# Designing a nanobody against a STAS domain protein

The target is a STAS domain-containing protein from Pseudomonadota.

Target sequence: MRLASHLDLGAAAPLLAEFKRARRQPIEVDASAVERIGGLCLQALLAAEATWRADSVPFRIVQPSQSFVEALRLAGAESILMPEATQ

Starting nanobody binder, numbered sequentially along the chain: QVQLVESGGGLVQAGGSLRLSCAASGRLSSSYTVGWFRQAPGKERDIVAAIFLSDGSTYYADSVKGRFTISRDNAKNTVYLQMNSLKPEDTAVYYCNANKVVIGGGRSSNSWGQGTQVTVSS

In silico complex, binder last:
Amino acid sequence: MRLASHLDLGAAAPLLAEFKRARRQPIEVDASAVERIGGLCLQALLAAEATWRADSVPFRIVQPSQSFVEALRLAGAESILMPEATQ
Amino acid sequence: QVQLVESGGGLVQAGGSLRLSCAASGRLSSSYTVGWFRQAPGKERDIVAAIFLSDGSTYYADSVKGRFTISRDNAKNTVYLQMNSLKPEDTAVYYCNANKVVIGGGRSSNSWGQGTQVTVSS
């Protein structure tokens, strides 16, 4: 039995640390392994997008899993985090 | 872990050209973004240009648009920065960076080269 990848409460601090490390660099975030995403991790993604937008540096989410897209859609975050997907 | 080695820096007169190379020692998968950064004395390290390995799209800082071109050679696992119409303001140490952020089960990576000096004389 394979355990699902979960972006829950315990994953938020590591994710924020990775974004802090990569500040002011063009970034692609690989979301291919995401099976679930919790509110704090979603807030981390939204904060990162806003930070990159303020820095005028590209931020892109690539290879999003079906579960990731659905979670963004349910939270109303798809148009913010993946604007190409809503066109 | 990817290791990066920059080369091609040197002294050049204003208006001249240089081509920087960033050779990677490990595989750069399509999830990497490779960028060139520069740091002049007393200043912060600033982005110059980047290439997204997923689709080959590029990014340039406003100060270098139209003068610098980033490109890659997949077979050689190398990214280049062609710098034309160089100005004294371009004088800096130039660093190559390879960055991959993965959410979920994968492993993220952020690697820097040692830097190469570019000096543009007036």

All structures here are computed models, and the binding outcomes are predicted from them rather than measured.

## Trial 1

Problem: With the starting design as the baseline, what do the changes N97Q and G104Y in the binder's CDR3 loop do?

Solution: They are predicted to weaken binding, so the baseline stays. Binder Asn97 only grazes target Gln25, as Gly104 does target Leu7, Ala33 and Val34. Tyrosine may cost the loop room or flexibility, but the variant has no reliable pose to confirm this.

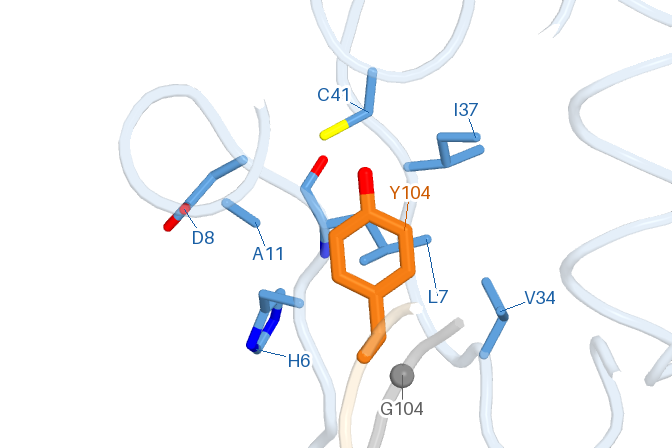
G104Y overlaid on the baseline pose, with the old residue gray, the new orange, and target residues including Leu7 and Val34 blue. These views use one predicted model apiece and draw its polar contacts as dashes; the text follows the consensus of the predictions, so the two can differ.

## Trial 2

Problem: How does the binder fare with F52Q in CDR2 and I103D in CDR3?

Solution: The calculation strongly disfavors the pair. In the baseline, Phe52 rests on target Pro26, Glu28, Pro58 and Arg60, while Ile103 nestles among target hydrophobic residues including Leu15, Val29 and Phe68. The variant's placement is uncertain, plausibly because polar replacements suit these surfaces poorly.

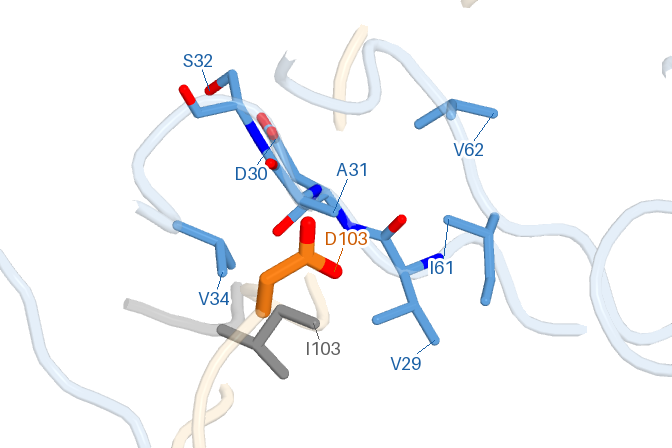
I103D overlaid on the baseline pose, near target Val29, Asp30 and Val34.

## Trial 3

Problem: What happens when F52H and S108H bring histidine into CDR2 and CDR3?

Solution: The result is a much poorer predicted binder, without a dependable pose. Histidine is smaller and more polar than binder Phe52, and bulkier than Ser108, which hydrogen-bonds to target Glu18. Either difference could matter.

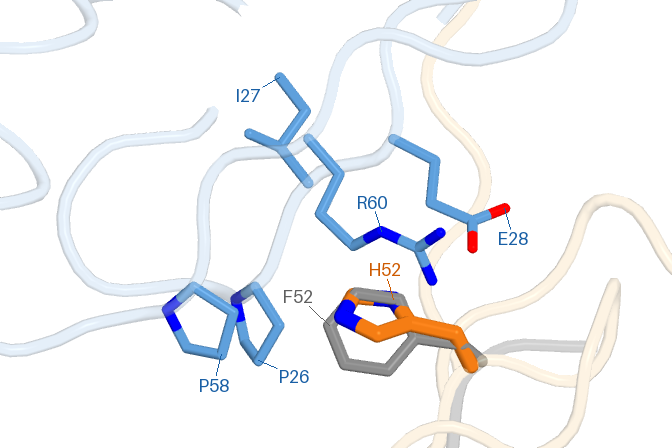
F52H beside target Pro26, Glu28, Pro58 and Arg60.

## Trial 4

Problem: What follows from S31E and T33Q in the binder's CDR1?

Solution: They are predicted to strengthen binding greatly, and both enter the baseline. Binder Ser31 hydrogen-bonds to target Asp30, whereas Glu31 finds no lasting partner. Binder Thr33 touches only target Pro26, while the longer Gln33 extends across Pro26, Ile27 and Glu28.

The pose also shifts. Binder Asn97 gains a hydrogen bond to target Gln25, Asn99 settles against that glutamine, and Ile47 reaches target Val57. Binder Phe37 leaves target Gln25, and Val101 leaves target Ile27 and Val29. Glutamine's reach may encourage this fit, but neither change is tested alone.

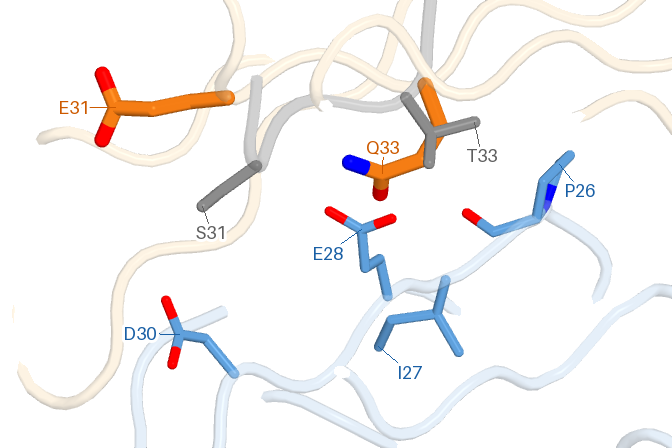
T33Q and S31E with target Pro26, Ile27, Glu28 and Asp30.

## Trial 5

Problem: What if the binder reverts through Q33T while taking N99Y in CDR3?

Solution: This is expected to hurt badly. Threonine shortens the side chain spanning target Pro26 to Glu28, and tyrosine puts a large ring where binder Asn99 meets target Gln25. With no trustworthy pose, lost reach and crowding both remain possible causes.

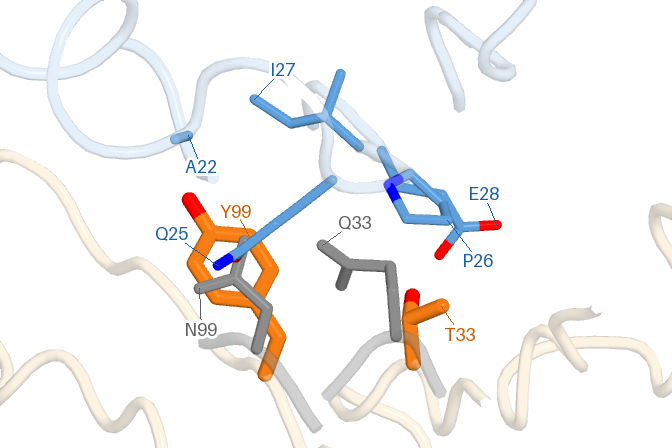
N99Y and Q33T near target Gln25, Pro26 and Glu28.

## Trial 6

Problem: How do S57T in CDR2 and N110S in CDR3 affect the binder?

Solution: They are predicted to impair binding severely. Binder Thr57 leans on target Arg60 where serine makes a hydrogen bond, and Ser110 retains asparagine's bond to target Gln25. Binder Asn99 and Val101 gain bonds to the target backbone, while Ile47 loses target Pro26 and Ile103 loses target Pro14. These mixed exchanges do not clearly explain so large a drop.

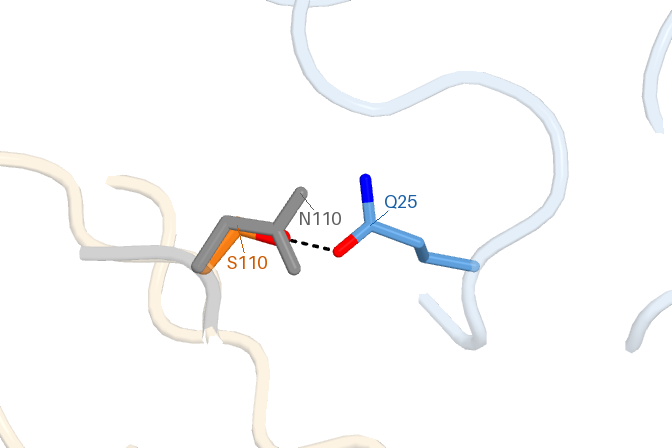
N110S beside target Gln25.

## Trial 7

Problem: What is the effect of F52T with G104A?

Solution: Predicted binding weakens sharply, and no clear pose emerges. Binder Phe52 now covers target Pro26, Ile27, Glu28, Pro58 and Arg60, probably too broad a surface for threonine. Binder Gly104 only brushes target Glu18, though alanine could restrict the loop.

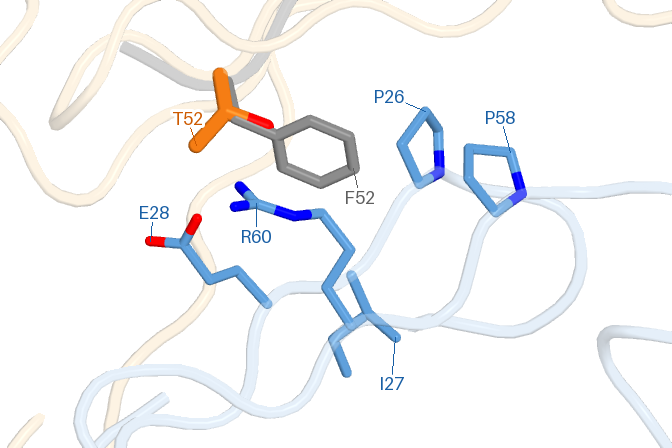
F52T overlaid on the baseline pose, near target Pro26, Glu28 and Pro58.

## Trial 8

Problem: How do the hydrophobic replacements F52I and S108M perform?

Solution: They are heavily disfavored by the calculation, which cannot place the binder reliably. Isoleucine lacks the flat face of binder Phe52, and methionine cannot reproduce Ser108's hydrogen bond to target Glu18. Hydrophobicity alone appears insufficient.

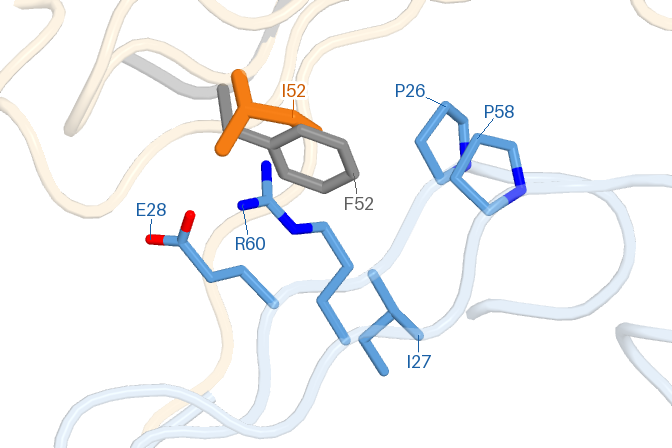
F52I with target Pro26, Pro58 and Arg60.

## Trial 9

Problem: What do the adjacent CDR3 changes N99L and K100G produce?

Solution: They give a far poorer predicted binder of uncertain placement. Leucine replaces the polar amide of binder Asn99 beside target Gln25. Binder Lys100 has no consistent target contact, but glycine there may loosen the loop.

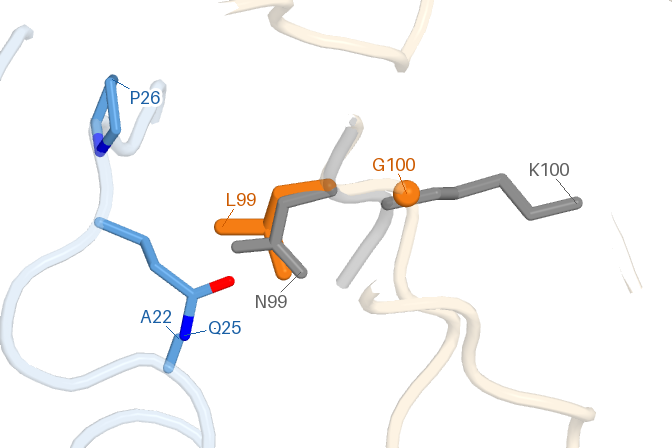
N99L and K100G overlaid on the baseline pose, near target Ala22, Gln25 and Pro26.

## Trial 10

Problem: What if N99L comes with G105S instead?

Solution: This too is expected to hurt greatly, and the pose is unresolved. Binder Gly105 only skims target Glu18 in the baseline. The shared leucine suggests that target Gln25 prefers asparagine as a neighbor, although both trials also add or remove a glycine.

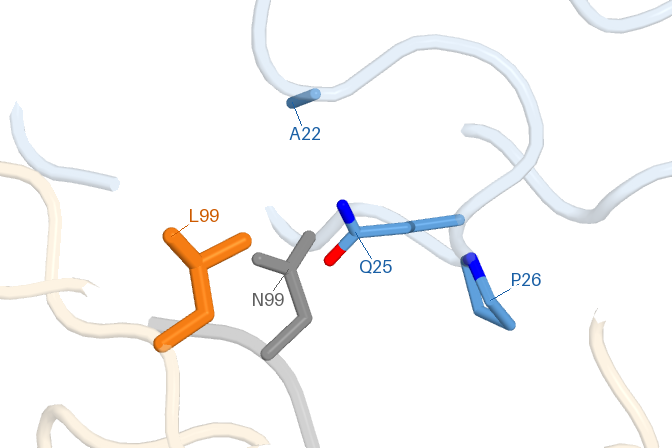
N99L beside target Ala22, Gln25 and Pro26.

## Trial 11

Problem: How does CDR2 respond to the tryptophans of F52W and D55W?

Solution: The pair is predicted to impair binding greatly. In a shifted pose, binder Trp52 keeps target Pro26 to Glu28 but loses Pro58 and Arg60. Binder Asp55, despite lying near the like charge of target Glu28, forms a salt bridge with target Arg60; Trp55 instead meets target Asp30, Val62 and Gln63. New contacts, including a bridge from binder Glu31 to target Arg2, apparently fail to compensate.

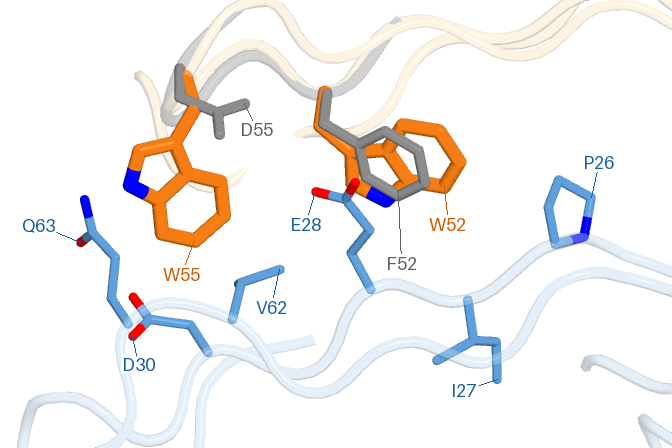
F52W and D55W near target Pro26, Glu28 and Gln63, with the baseline binder overlaid on the new pose.

## Trial 12

Problem: What comes of shrinking one CDR2 residue and enlarging another with A50G and Y59W?

Solution: The calculation strongly disfavors this and yields no convincing pose. Glycine removes the methyl group that binder Ala50 sets against target Pro26. Tryptophan may fit awkwardly where binder Tyr59 touches target Pro58 and bonds to the backbone of target Ser56.

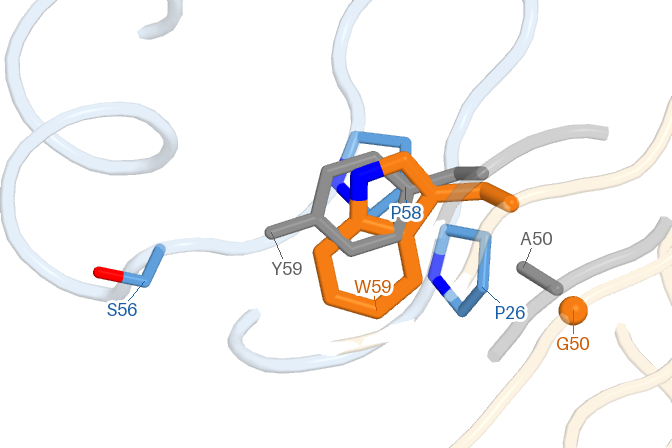
Y59W and A50G with target Pro26, Ser56 and Pro58.

## Trial 13

Problem: How does Y59W fare alongside S57R?

Solution: Predicted binding is much weaker. Binder Arg57 gains a salt bridge with target Glu84, but puts positive charge against target Arg60, serine's hydrogen-bond partner. Binder Trp59 lies on target Ser56 and Pro58 without tyrosine's backbone bond. Repulsion or bulk may unsettle the wider interface, since binder Asn97 loses its bond to target Gln25 and Ile103 leaves target Leu3 and Pro14.

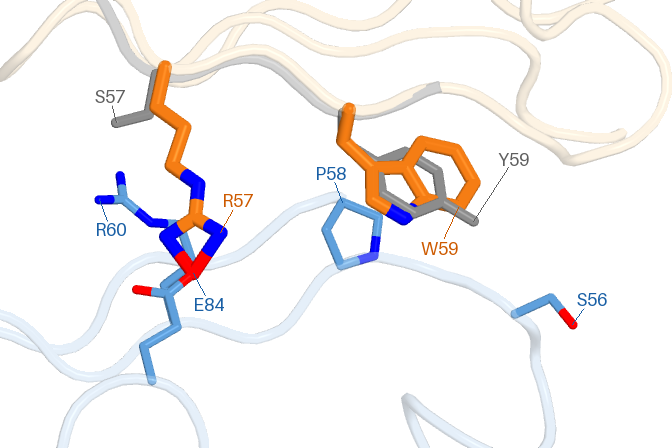
Y59W and S57R with target Ser56, Pro58, Arg60 and Glu84.

## Trial 14

Problem: What do F52M and S108N do to the binder?

Solution: They make it a far poorer predicted binder, with no settled pose. Flexible methionine may not replace the ring lying against target Pro26 and Pro58. Asparagine can hydrogen-bond, but may meet target Glu18 less neatly than binder Ser108 does.

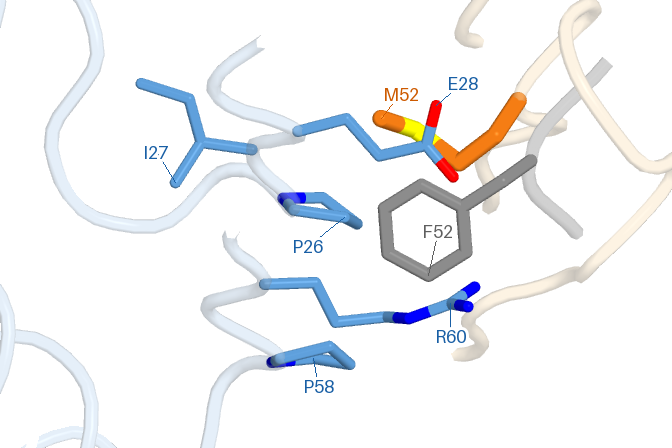
F52M near target Pro26, Glu28 and Pro58.

## Trial 15

Problem: What results from Q33R in CDR1 and S57W in CDR2?

Solution: The changes are expected to hurt severely. Binder Arg33 covers the same stretch as glutamine, adding a salt bridge to target Glu28 and a bond to target Pro26's backbone. Binder Trp57 trades serine's hydrogen bond for contact with target Pro58 and Arg60. However, binder Ala50 loses target Pro26, Phe52 loses target Ile27, and Asn97 loses its bond to target Gln25, suggesting that the larger side chains disturb the surrounding fit.

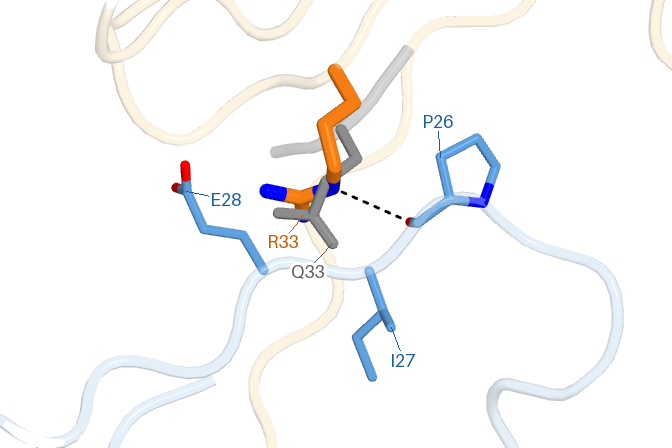
Q33R beside target Pro26, Ile27 and Glu28.

## Trial 16

Problem: What happens with the aromatic changes D55Y in CDR2 and V101F in CDR3?

Solution: They are predicted to weaken binding greatly. Binder Tyr55 gives up the bridge to target Arg60 for a hydrogen bond to target Asp30 and contact with Val62 and Gln63. Binder Phe101 keeps valine's contact with target Met1 but exchanges Glu18 for Arg21 and Ala22. Binder Phe52 also slips off target Pro58, so a looser hold around Pro58 and Arg60 may contribute.

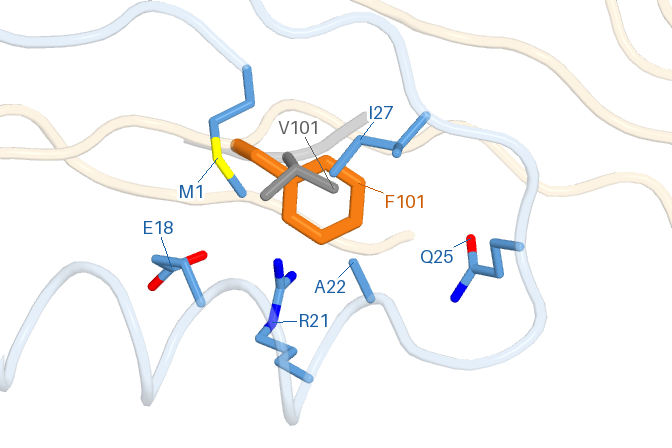
V101F among target Met1, Glu18, Arg21 and Ala22.

## Trial 17

Problem: How does CDR3 take the charges of N97D and G104R?

Solution: They are strongly disfavored by the calculation, leaving the pose in doubt. Binder Asn97 hydrogen-bonds to target Gln25, and aspartate lacks its donor group. Arginine could in principle pair with target Glu18, but may not fit in place of binder Gly104.

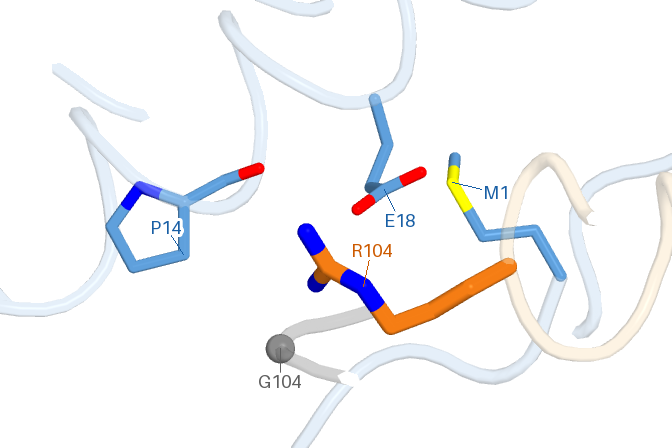
G104R overlaid on the baseline pose, near target Met1, Pro14 and Glu18.

## Trial 18

Problem: What do the hydroxyl groups of F52Y and D55S bring to CDR2?

Solution: The changes are predicted to impair binding. As the pose shifts, binder Tyr52 bonds to target Pro26's backbone and touches Glu28, but loses phenylalanine's contacts with target Ile27, Pro58 and Arg60. Binder Ser55 bonds to target Glu28, relieving the like-charge pairing while sacrificing the bridge to target Arg60. The losses seem to outweigh the new bonds.

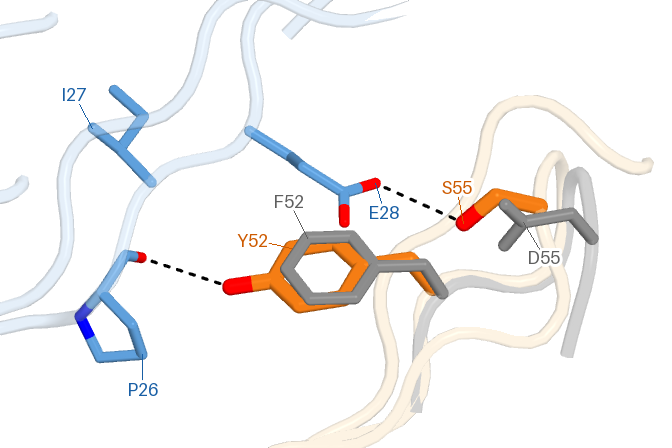
F52Y and D55S near target Pro26, Ile27 and Glu28, with the baseline binder overlaid on the new pose.

## Trial 19

Problem: What happens when S57A and Y59F remove hydroxyl groups from CDR2?

Solution: They are predicted to improve binding, and both join the baseline. Binder Ala57 only grazes target Arg60, without serine's hydrogen bond. Binder Phe59 stays against target Pro58 but lacks tyrosine's bond to target Ser56. The contacts alone do not explain the gain; perhaps one or both bonds fail to repay the cost of stripping water from a hydroxyl.

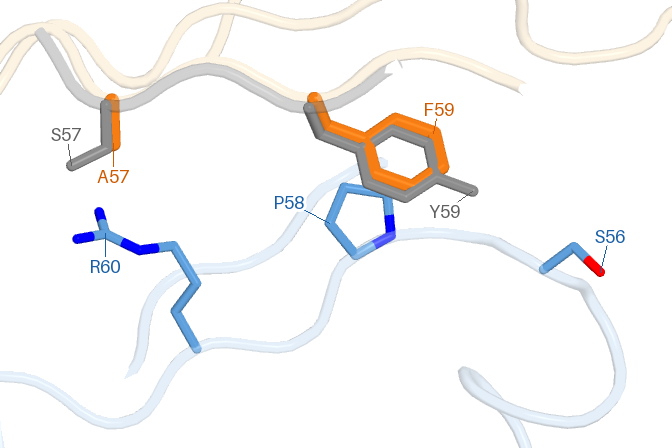
Y59F and S57A with target Ser56, Pro58 and Arg60.

## What the target wants from a binder

The best design carries S31E, T33Q, S57A and Y59F. It is a far better predicted binder than the start, with a confidently modeled interface.

Final sequence: QVQLVESGGGLVQAGGSLRLSCAASGRLSSEYQVGWFRQAPGKERDIVAAIFLSDGATFYADSVKGRFTISRDNAKNTVYLQMNSLKPEDTAVYYCNANKVVIGGGRSSNSWGQGTQVTVSS

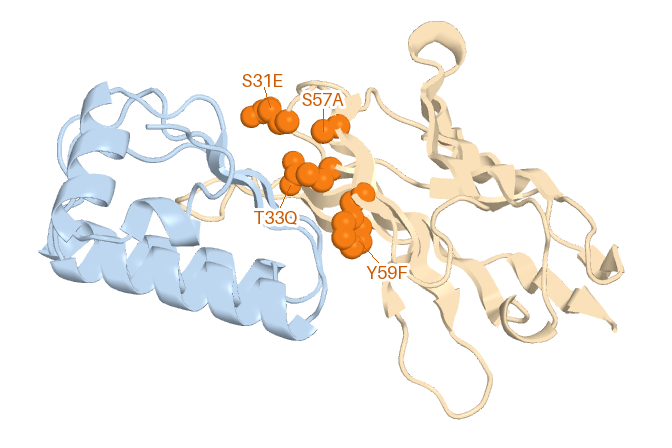
The final complex, with the target pale blue, the binder pale orange, and side chains that differ from the start as orange spheres.

The predictions favor a binder that covers the target's Pro26 to Glu28 stretch together with Pro58 and Arg60. Binder Phe52 spans this patch, supported by the long, neutral Gln33 and nonpolar Ile47, Ala50 and Phe59. Binder Ser54 hydrogen-bonds to target Glu28, acidic Asp55 pairs with target Arg60, and position 57 stays small.

In CDR3, the favored design offers the amides of Asn97 and Asn110 to target Gln25, hydrophobic Val101 and Ile103 to the area around target Met1, and the Gly105 backbone to target Glu18.

The predictions disfavor variants that replace binder Phe52, Asp55, Asn97, Asn99 or Ser108, enlarge positions 57 or 59, or add side chains at Gly104 or Gly105. Because all changes come in pairs, these individual preferences are inferences. Overall, the models appear to reward keeping this fit intact more than adding a salt bridge or hydrogen bond.